User: What is the target?

Expert: An SH3b domain-containing protein from Betaproteobacteria, possibly just one domain of it. All structures and binding effects discussed here are computed, not measured.

User: The target sequence is MNWKNTTRQTLGTTVLCLAALAATAASAATQQMVSVKGSTLNMRSGPGTHTEVLWELKRGYPLKVLARKGRWLQVIDFEKDRGWVARSLTGSTPHHVVKSRVANMRSGPGTQHRIVGKVEYGEVLRTREKRADWVRVERDSGKIGWIAKRLLWGW

The starting minibinder, 89 residues long, is MKPNKEFTEEELESSEIMSELQDLSEELIDVREKNPGAEKELEELQKKIDALLTKAGPDGIKDKKELEETKEETKKLIEEYKKVVEKLK

This is the structural model for those sequences.
């Protein structure tokens, strides 16, 4: 009984092919990252300026778009909080946020490179270049360095 | 105001493990430059460091027993590092 069902679920490689098509759609959803364009942006409980402000987001803060309703985007952040933001106050400039408590910033992409700084949880960084496991970022100060991709969230 | 996370004690301890391992990895850069004849030995140390960095991860170690084991592994690795460096002097 169970092994026959498991075999049929395993032969659901056809389902895996359908998941590949869904992954293509999810890949398009991954391109739905936005960042805060101005100095701050309100994340609200619903679409519209009459709704409660839940959070205030700083410049460059990266967000994943879940849905759009007119002039509003439903978004989720790296802390897994959802809300609505005014679409016109978002942009497409790639940014990352530090999701670890501390991360080393290095002179190159790899642990063989010297540490040139430390960044902390929640620092927002402009994305300059991406490698497989490393991201070249720029701080608000203009300092540039490399951080392990697994310590960051954004694009 | 975002971000608003407060860290648990386990997450703070994992972060300390991460910091120690990252600092050790940096020290190893200089040791490798000064000791090209010991590359195999030093690469084995680097592999152990990288494995522990992966366990400590950005999300931290959630299991208290695993956290304590990783703390002990880190302490042992630091002592191993010191012994290897001393032999290379």
């Amino acid at each position: 009984m169970n092994w026959k069902n498991t075999t049929r679920q395993t032969l659901g490689t056809t389902v895996l092919c359908l998941a590949a098509l869904a992954a293509t759609a999810a890949s398009a959803a991954t391109q739905q990252m936005v960042s805060v364009k101005g100095s701050t942006l309100n994340m609200r409980s619903g679409p519209g300026t009459h709704t409660e402000v839940l959070w205030e987001l700083k410049r460059g803060y990266p967000l994943k778009v879940l849905a759009r309703k007119g002039r509003w985007l439903q978004v989720i952040d790296f802390e897994k909080d959802r809300g609505w933001v005014a679409r016109s106050l978002t942009g497409s400039t790639p940014h990352h946020v530090v999701k670890s408590r501390v991360a080393n910033m290095r002179s190159g992409p790899g642990t063989q490179h010297r540490i040139v700084g430390k960044v902390e949880y929640g620092e927002v960084l402009r994305t300059r270049e991406k490698r497989a496991d490393w991201v070249r970022v720029e701080r608000d100060s203009g300092k540039i360095g490399w951080i392990a991709k697994r310590l960051l969230w954004g694009w | 105001m975002k971000p608003n996370k407060e860290f648990t004690e386990e997450e703070l301890e994992s972060s300390e493990i991460m910091s120690e391992l990252q600092d050790l990895s940096e020290e190893l850069i200089d040791v490798r430059e000064k000791n090209p004849g010991a590359e195999k030995e030093l690469e084995e140390l680097q592999k152990k460091i990288d494995a522990l960095l992966t366990k400590a991860g950005p999300d931290g170690i959630k299991d208290k027993k695993e956290l304590e084991e990783t703390k002990e592994e880190t302490k042992k690795l630091i002592e191993e590092y010191k012994k290897v460096v001393e032999k290379l002097k």

Where does it sit?

Expert: Across several target strands and loops. The binder's N-terminal loop meets a patch around the target's W55, E79 and Y121. Its first helix runs past the target's R101, N104 and R114, and the loop after its second helix reaches the target's K99 and L151.

User: The first trial makes the binder mutations Q22D and L45I. Q22 hydrogen-bonds to the target's N104, backbone included, while L45 has no steady contact. Do they weaken binding?

Expert: No, they are predicted to strengthen it greatly, and this becomes the baseline. D22 keeps a hydrogen bond to N104 and adds a salt bridge with the target's R106; I45 stays off the interface. The binder's S25, E26 and L53 gain hydrogen bonds, while its K5 loses one and its D23 loses a salt bridge. A short acid beside an arginine plausibly helps, though I45 could contribute.

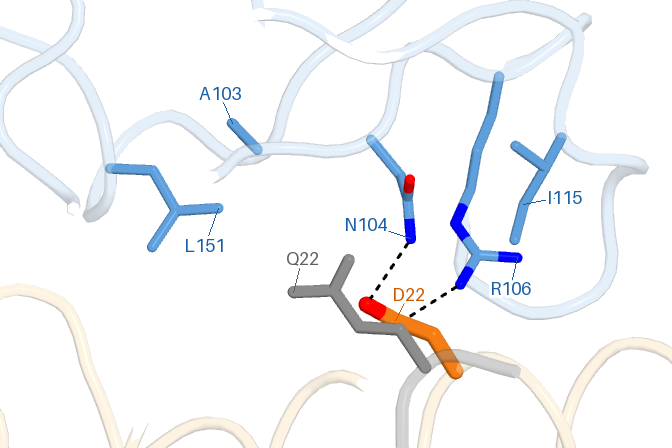
Q22D near the target's N104 and R106, with the old side chain gray, the new one orange and target residues blue. In every panel, a dashed line is a polar contact in that particular model; only those that persist from model to model count as bonds in the text.

User: In the first helix, I29 rests on the target's Q112, H113 and R114; in the second, Q46 hydrogen-bonds to the target's T111. Would I29M with Q46N be preferred over the baseline?

Expert: No, the baseline is predicted to bind far better. Both new residues keep the same partners, so the contacts don't explain the drop.

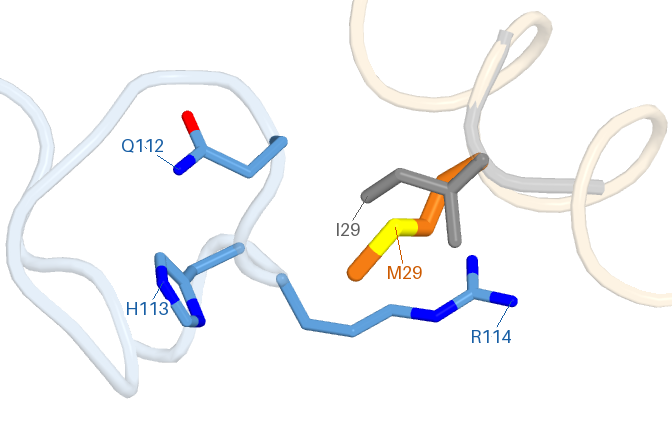
I29M with the target's Q112, H113 and R114.

User: K5 lies against the target's Y121, and P58 against its K99, S100, R150 and L151. Tighter or looser after K5F and P58E?

Expert: Looser, by prediction. F5 still meets Y121, but E58 has no lasting contact, although the binder's D59 pairs with the target's K99. Losing proline's compact, rigid ring may cost more than that salt bridge returns.

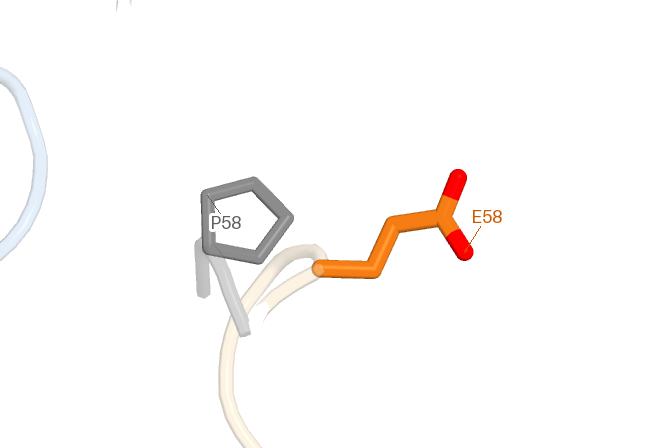
P58E, with the old binder laid onto the new pose and no target residue close enough to draw.

User: M18 touches the target's L151, and I29 its Q112 to R114 stretch. Do M18F and I29V make a weaker binder?

Expert: Yes, a much weaker one in the model, which cannot place it reliably. A bulky ring at 18 or a smaller side chain at 29 might spoil the first helix's fit.

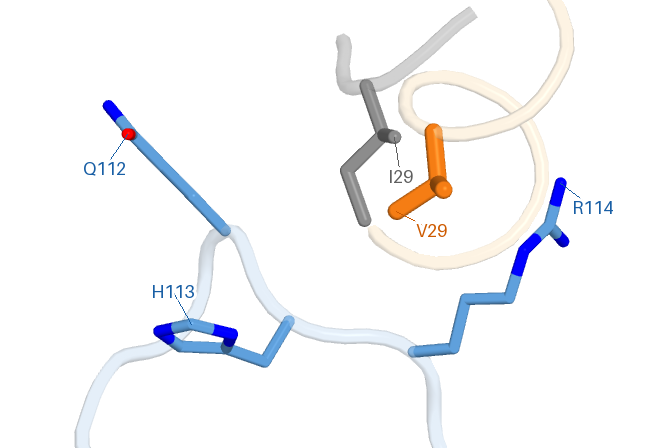
I29V beside the target's Q112, H113 and R114.

User: M1 only grazes the target's W55, and Q46 bonds to its T111. Are M1F and Q46D a gain or a loss?

Expert: A predicted loss. F1 rests on the target's E56, but D46 no longer holds T111, and the binder's L53 loses its backbone hydrogen bond to the target's R150. The second helix may be less well anchored.

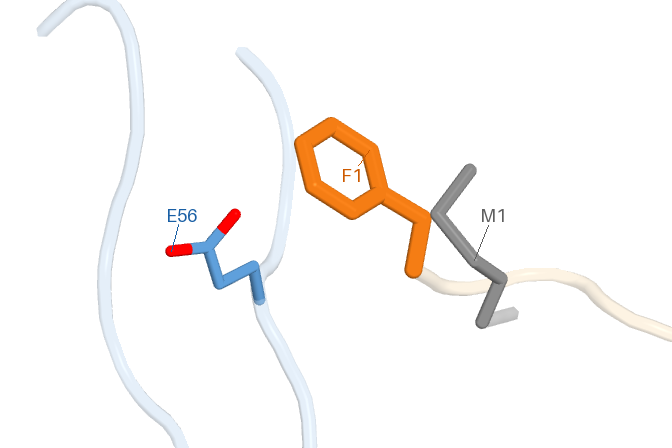
M1F near the target's E56, with the old binder laid onto the new pose.

User: P3 nestles against the target's F78, Y121 and G122. E26 lies on the target's I115 and hydrogen-bonds to its backbone. Should we expect P3E and E26D to improve things?

Expert: No, expect a large decline. D26 keeps both interactions, but E3 has no steady partner, and the binder's K2 packs less against the target's E79 and D81. An acid probably suits this aromatic patch poorly compared with proline.

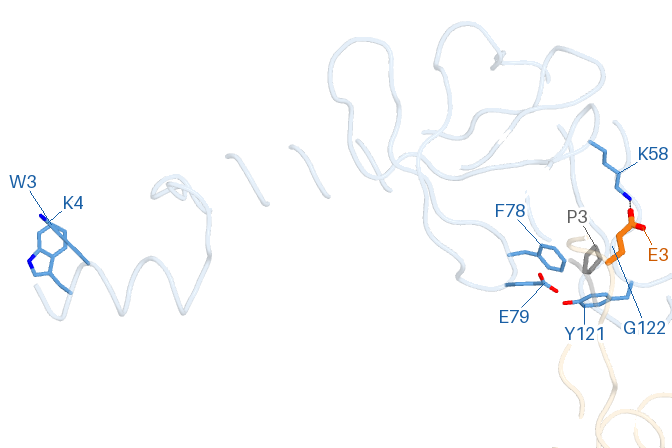
P3E with target residues including F78, E79, Y121 and G122.

User: F7 sits against the target's R101 and Y121, and D22 engages its N104 and R106. Do F7L and D22E weaken binding?

Expert: Yes, severely in the prediction, with no dependable pose. Leucine lacks the flat ring that suits arginine and tyrosine, and glutamate may be too long at 22; either could be responsible.

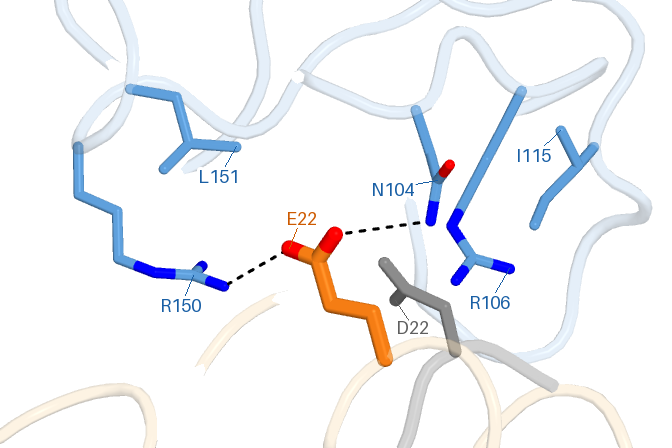
D22E with target residues including N104 and R106.

User: S14 and S19 have no steady target contact. Would S14A with S19A be preferred over the baseline?

Expert: Yes, it is predicted to bind better and becomes the baseline. Neither alanine engages the target. The binder's T54 takes over from P58 in touching the target's R150, and its D59 forms a salt bridge with the target's K99. Alanine favors helices more than serine does, so a steadier first helix is a possible cause.

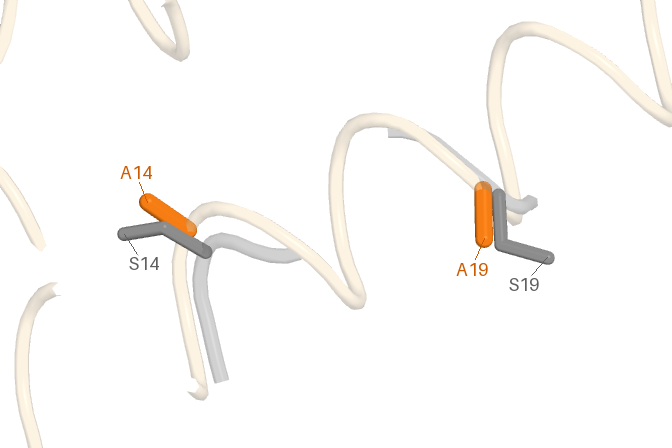
S14A and S19A, with no target residue close enough to draw.

User: E33 forms a salt bridge with the target's R114, and P58 now touches its K99, S100 and L151. Tighter or looser after E33Q and P58V?

Expert: Looser, as modelled. Q33 only brushes R114, V58 misses L151, and the binder's T54 leaves the target's R150. Both the lost charge and the lost proline may matter.

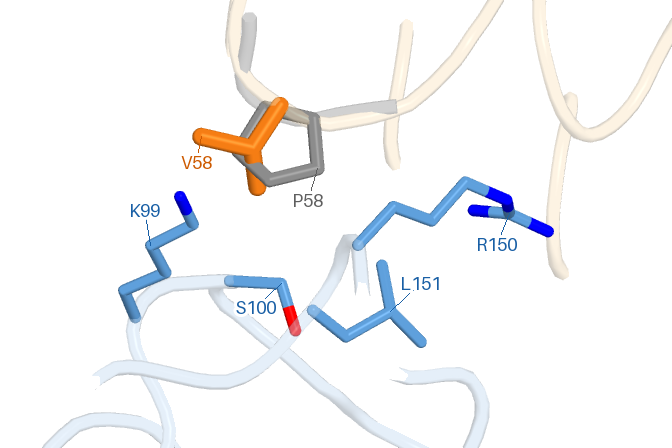
P58V with the target's K99, S100, R150 and L151.

User: K2 lies against the target's W55, L57 and Y61 and forms salt bridges with its D77, E79 and D81. E26 holds the target's I115. Do K2D and E26D make a weaker binder?

Expert: Yes, a weaker one is predicted. D26 retains its contacts, but D2 makes only a backbone hydrogen bond to E79. The binder's M1 replaces P3 against the target's F78 and Y121. An acid facing three acids is probably repelled, rearranging the loop.

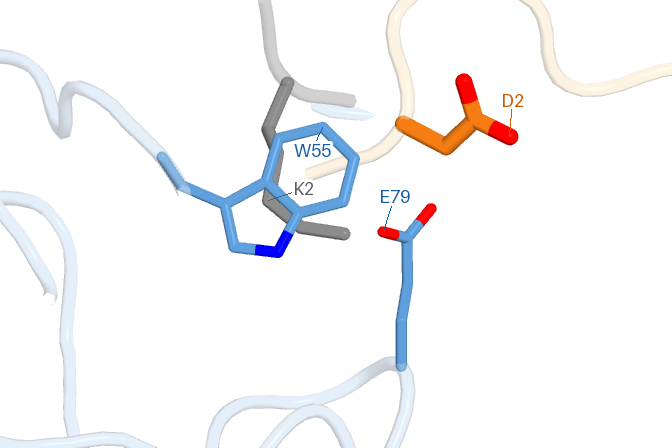
K2D near the target's W55 and E79, with the old binder laid onto the new pose.

User: E16 pairs with the target's R101, while L53 skims its T111 and R150. Are E16Q and L53K a gain or a loss?

Expert: A large computed loss, and the binder's placement becomes uncertain. Q16 cannot form a salt bridge, and leucine at 53 may support the binder's own helix packing.

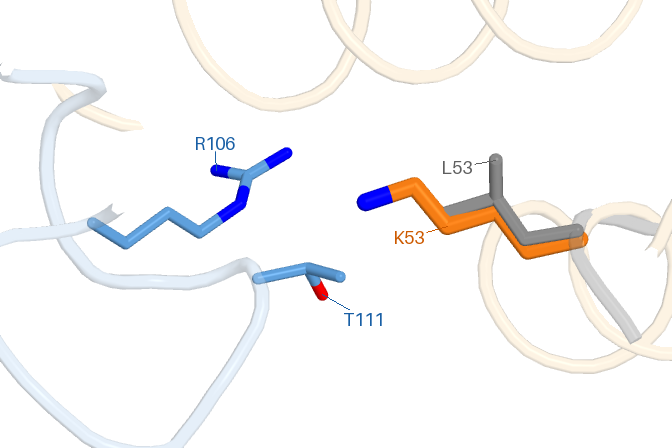
L53K near the target's R106 and T111, with the variant laid onto the earlier design's pose.

User: Q46 bonds to the target's T111, and L53 lightly touches that residue and R150. Should we expect improvement from Q46L and L53Q?

Expert: No, expect a steep decline. L46 rests on the target's T111 and Q112, and Q53 hydrogen-bonds to R150. The binder's D50 switches from T111 to R150, and its M18 leaves the target's L151. The new contacts may not make up for losing both hydrogen bonds to T111, or the leucine at 53.

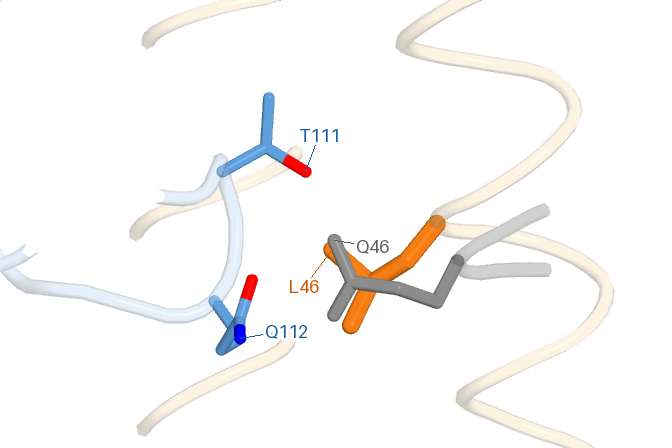
Q46L with the target's T111 and Q112.

User: N4 leans on the target's W55 and bonds through its own backbone to the target's E79. F7 covers the target's R101 and Y121. Do N4H and F7K weaken binding?

Expert: Yes, according to the prediction. H4 moves to the target's Y121 and G122, while the binder's P3 leaves Y121 and F78 for W55. K7 keeps the old partners but puts a positive charge beside an arginine. That charge or the shifted loop could explain it.

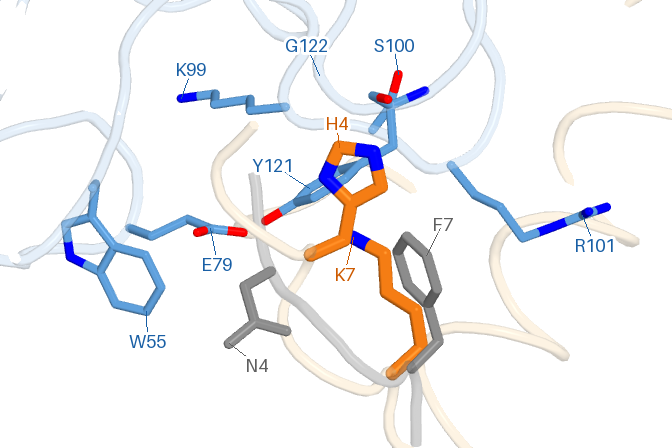
N4H and F7K with target residues including W55, E79, R101 and Y121.

User: N4 meets the target's W55 and E79, and M18 its L151. Would N4Y with M18D be preferred over the baseline?

Expert: No, the model strongly prefers the baseline. Y4 keeps the backbone bond but loses W55, and D18 trades L151 for a salt bridge with the target's R150, which the binder's T54 leaves. The lost packing seems to outweigh the new charge pair.

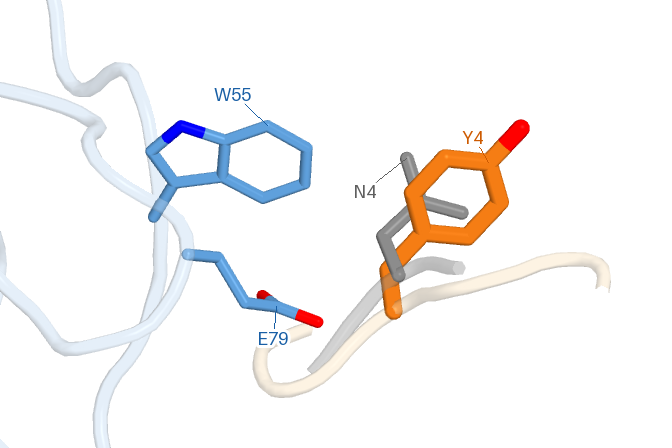
N4Y beside the target's W55 and E79.

User: K5 touches the target's Y121, and D22 holds its N104 and R106. Tighter or looser after K5M and D22N?

Expert: Far looser by prediction, with no trustworthy pose. Asparagine has aspartate's size without its charge, which suggests the R106 salt bridge matters, though M5 may share the blame.

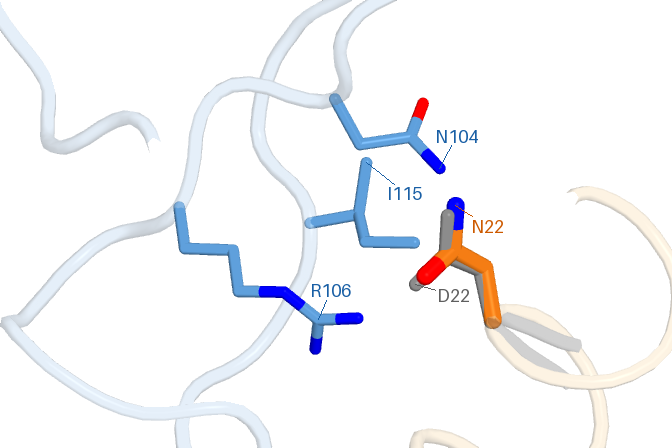
D22N near the target's N104, R106 and I115, with the variant laid onto the earlier design's pose.

User: K5 rests on the target's Y121, and L53 grazes its T111 and R150. Do K5V and L53A make a weaker binder?

Expert: Yes, a much weaker one, as computed. V5 still touches Y121, and A53's backbone bonds to R150. The binder's K2 packs less on the target's D77, and its S25 lets go of the target's R106. Lysine's charge at 5 or leucine's bulk at 53 may give indirect support.

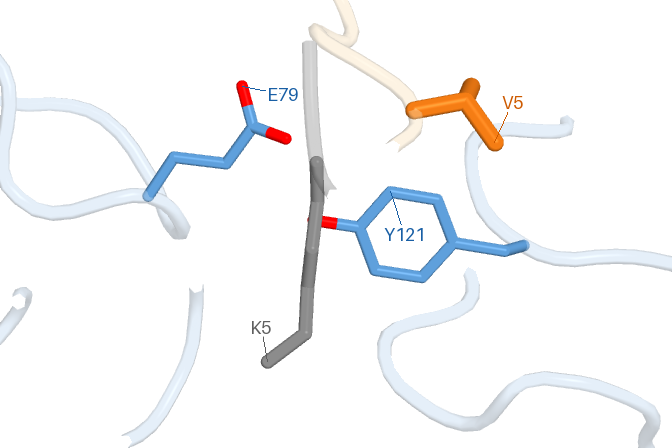
K5V with the target's E79 and Y121.

User: E26 bonds to the backbone of the target's I115, and I29 lies along its Q112 to R114 stretch. Are E26M and I29E a gain or a loss?

Expert: A large predicted loss, without a reliable pose. Methionine is a poor substitute for that hydrogen bond, and glutamate probably cannot reproduce isoleucine's packing.

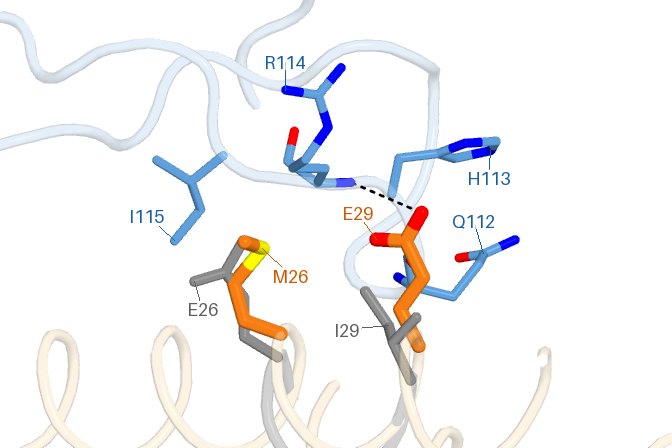
I29E and E26M with the target's Q112, H113, R114 and I115.

User: Which design is best overall?

Expert: The one carrying Q22D, L45I, S14A and S19A, predicted to bind far better than the start, with a confidently modelled interface.

Its sequence is MKPNKEFTEEELEASEIMAELDDLSEELIDVREKNPGAEKELEEIQKKIDALLTKAGPDGIKDKKELEETKEETKKLIEEYKKVVEKLK

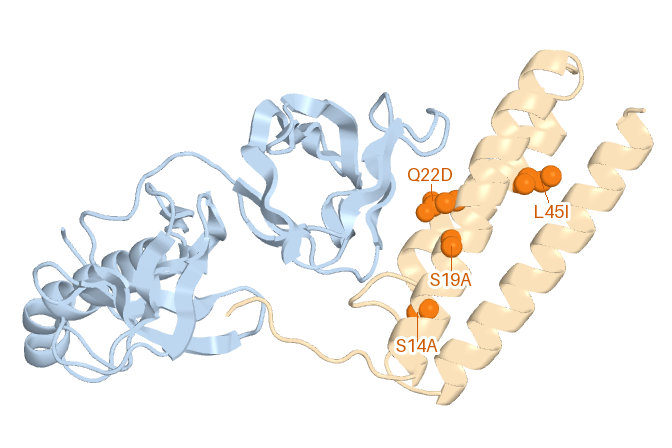
The final complex, with the target pale blue, the binder pale orange and side chains that differ from the start as orange spheres.

User: What does this target want from a binder?

Expert: Every trial pairs two mutations, so individual roles are inferred. In the binder's N-terminal loop, the predictions favor K2 against the target's acidic D77, E79 and D81, proline at 3 against its aromatic patch, compact N4 by its W55, and K5 and aromatic F7 by its Y121.

Along the first helix, they favor acids facing the target's arginines: E16 for R101, a short D22 for R106, and D30 and E33 for R114. Binder residue E26 bonds to the target's backbone, M18 and I29 supply hydrophobic packing, and alanines suit the noncontacting positions 14 and 19. Further on, they favor the binder's Q46 and D50 bonding to the target's T111, leucine at 53, proline at 58, and D59 paired with the target's K99.

They argue against acids at binder positions 2 and 3, neutralizing the acids that face arginines, replacing I29 or L53, and giving up close packing just to add a salt bridge.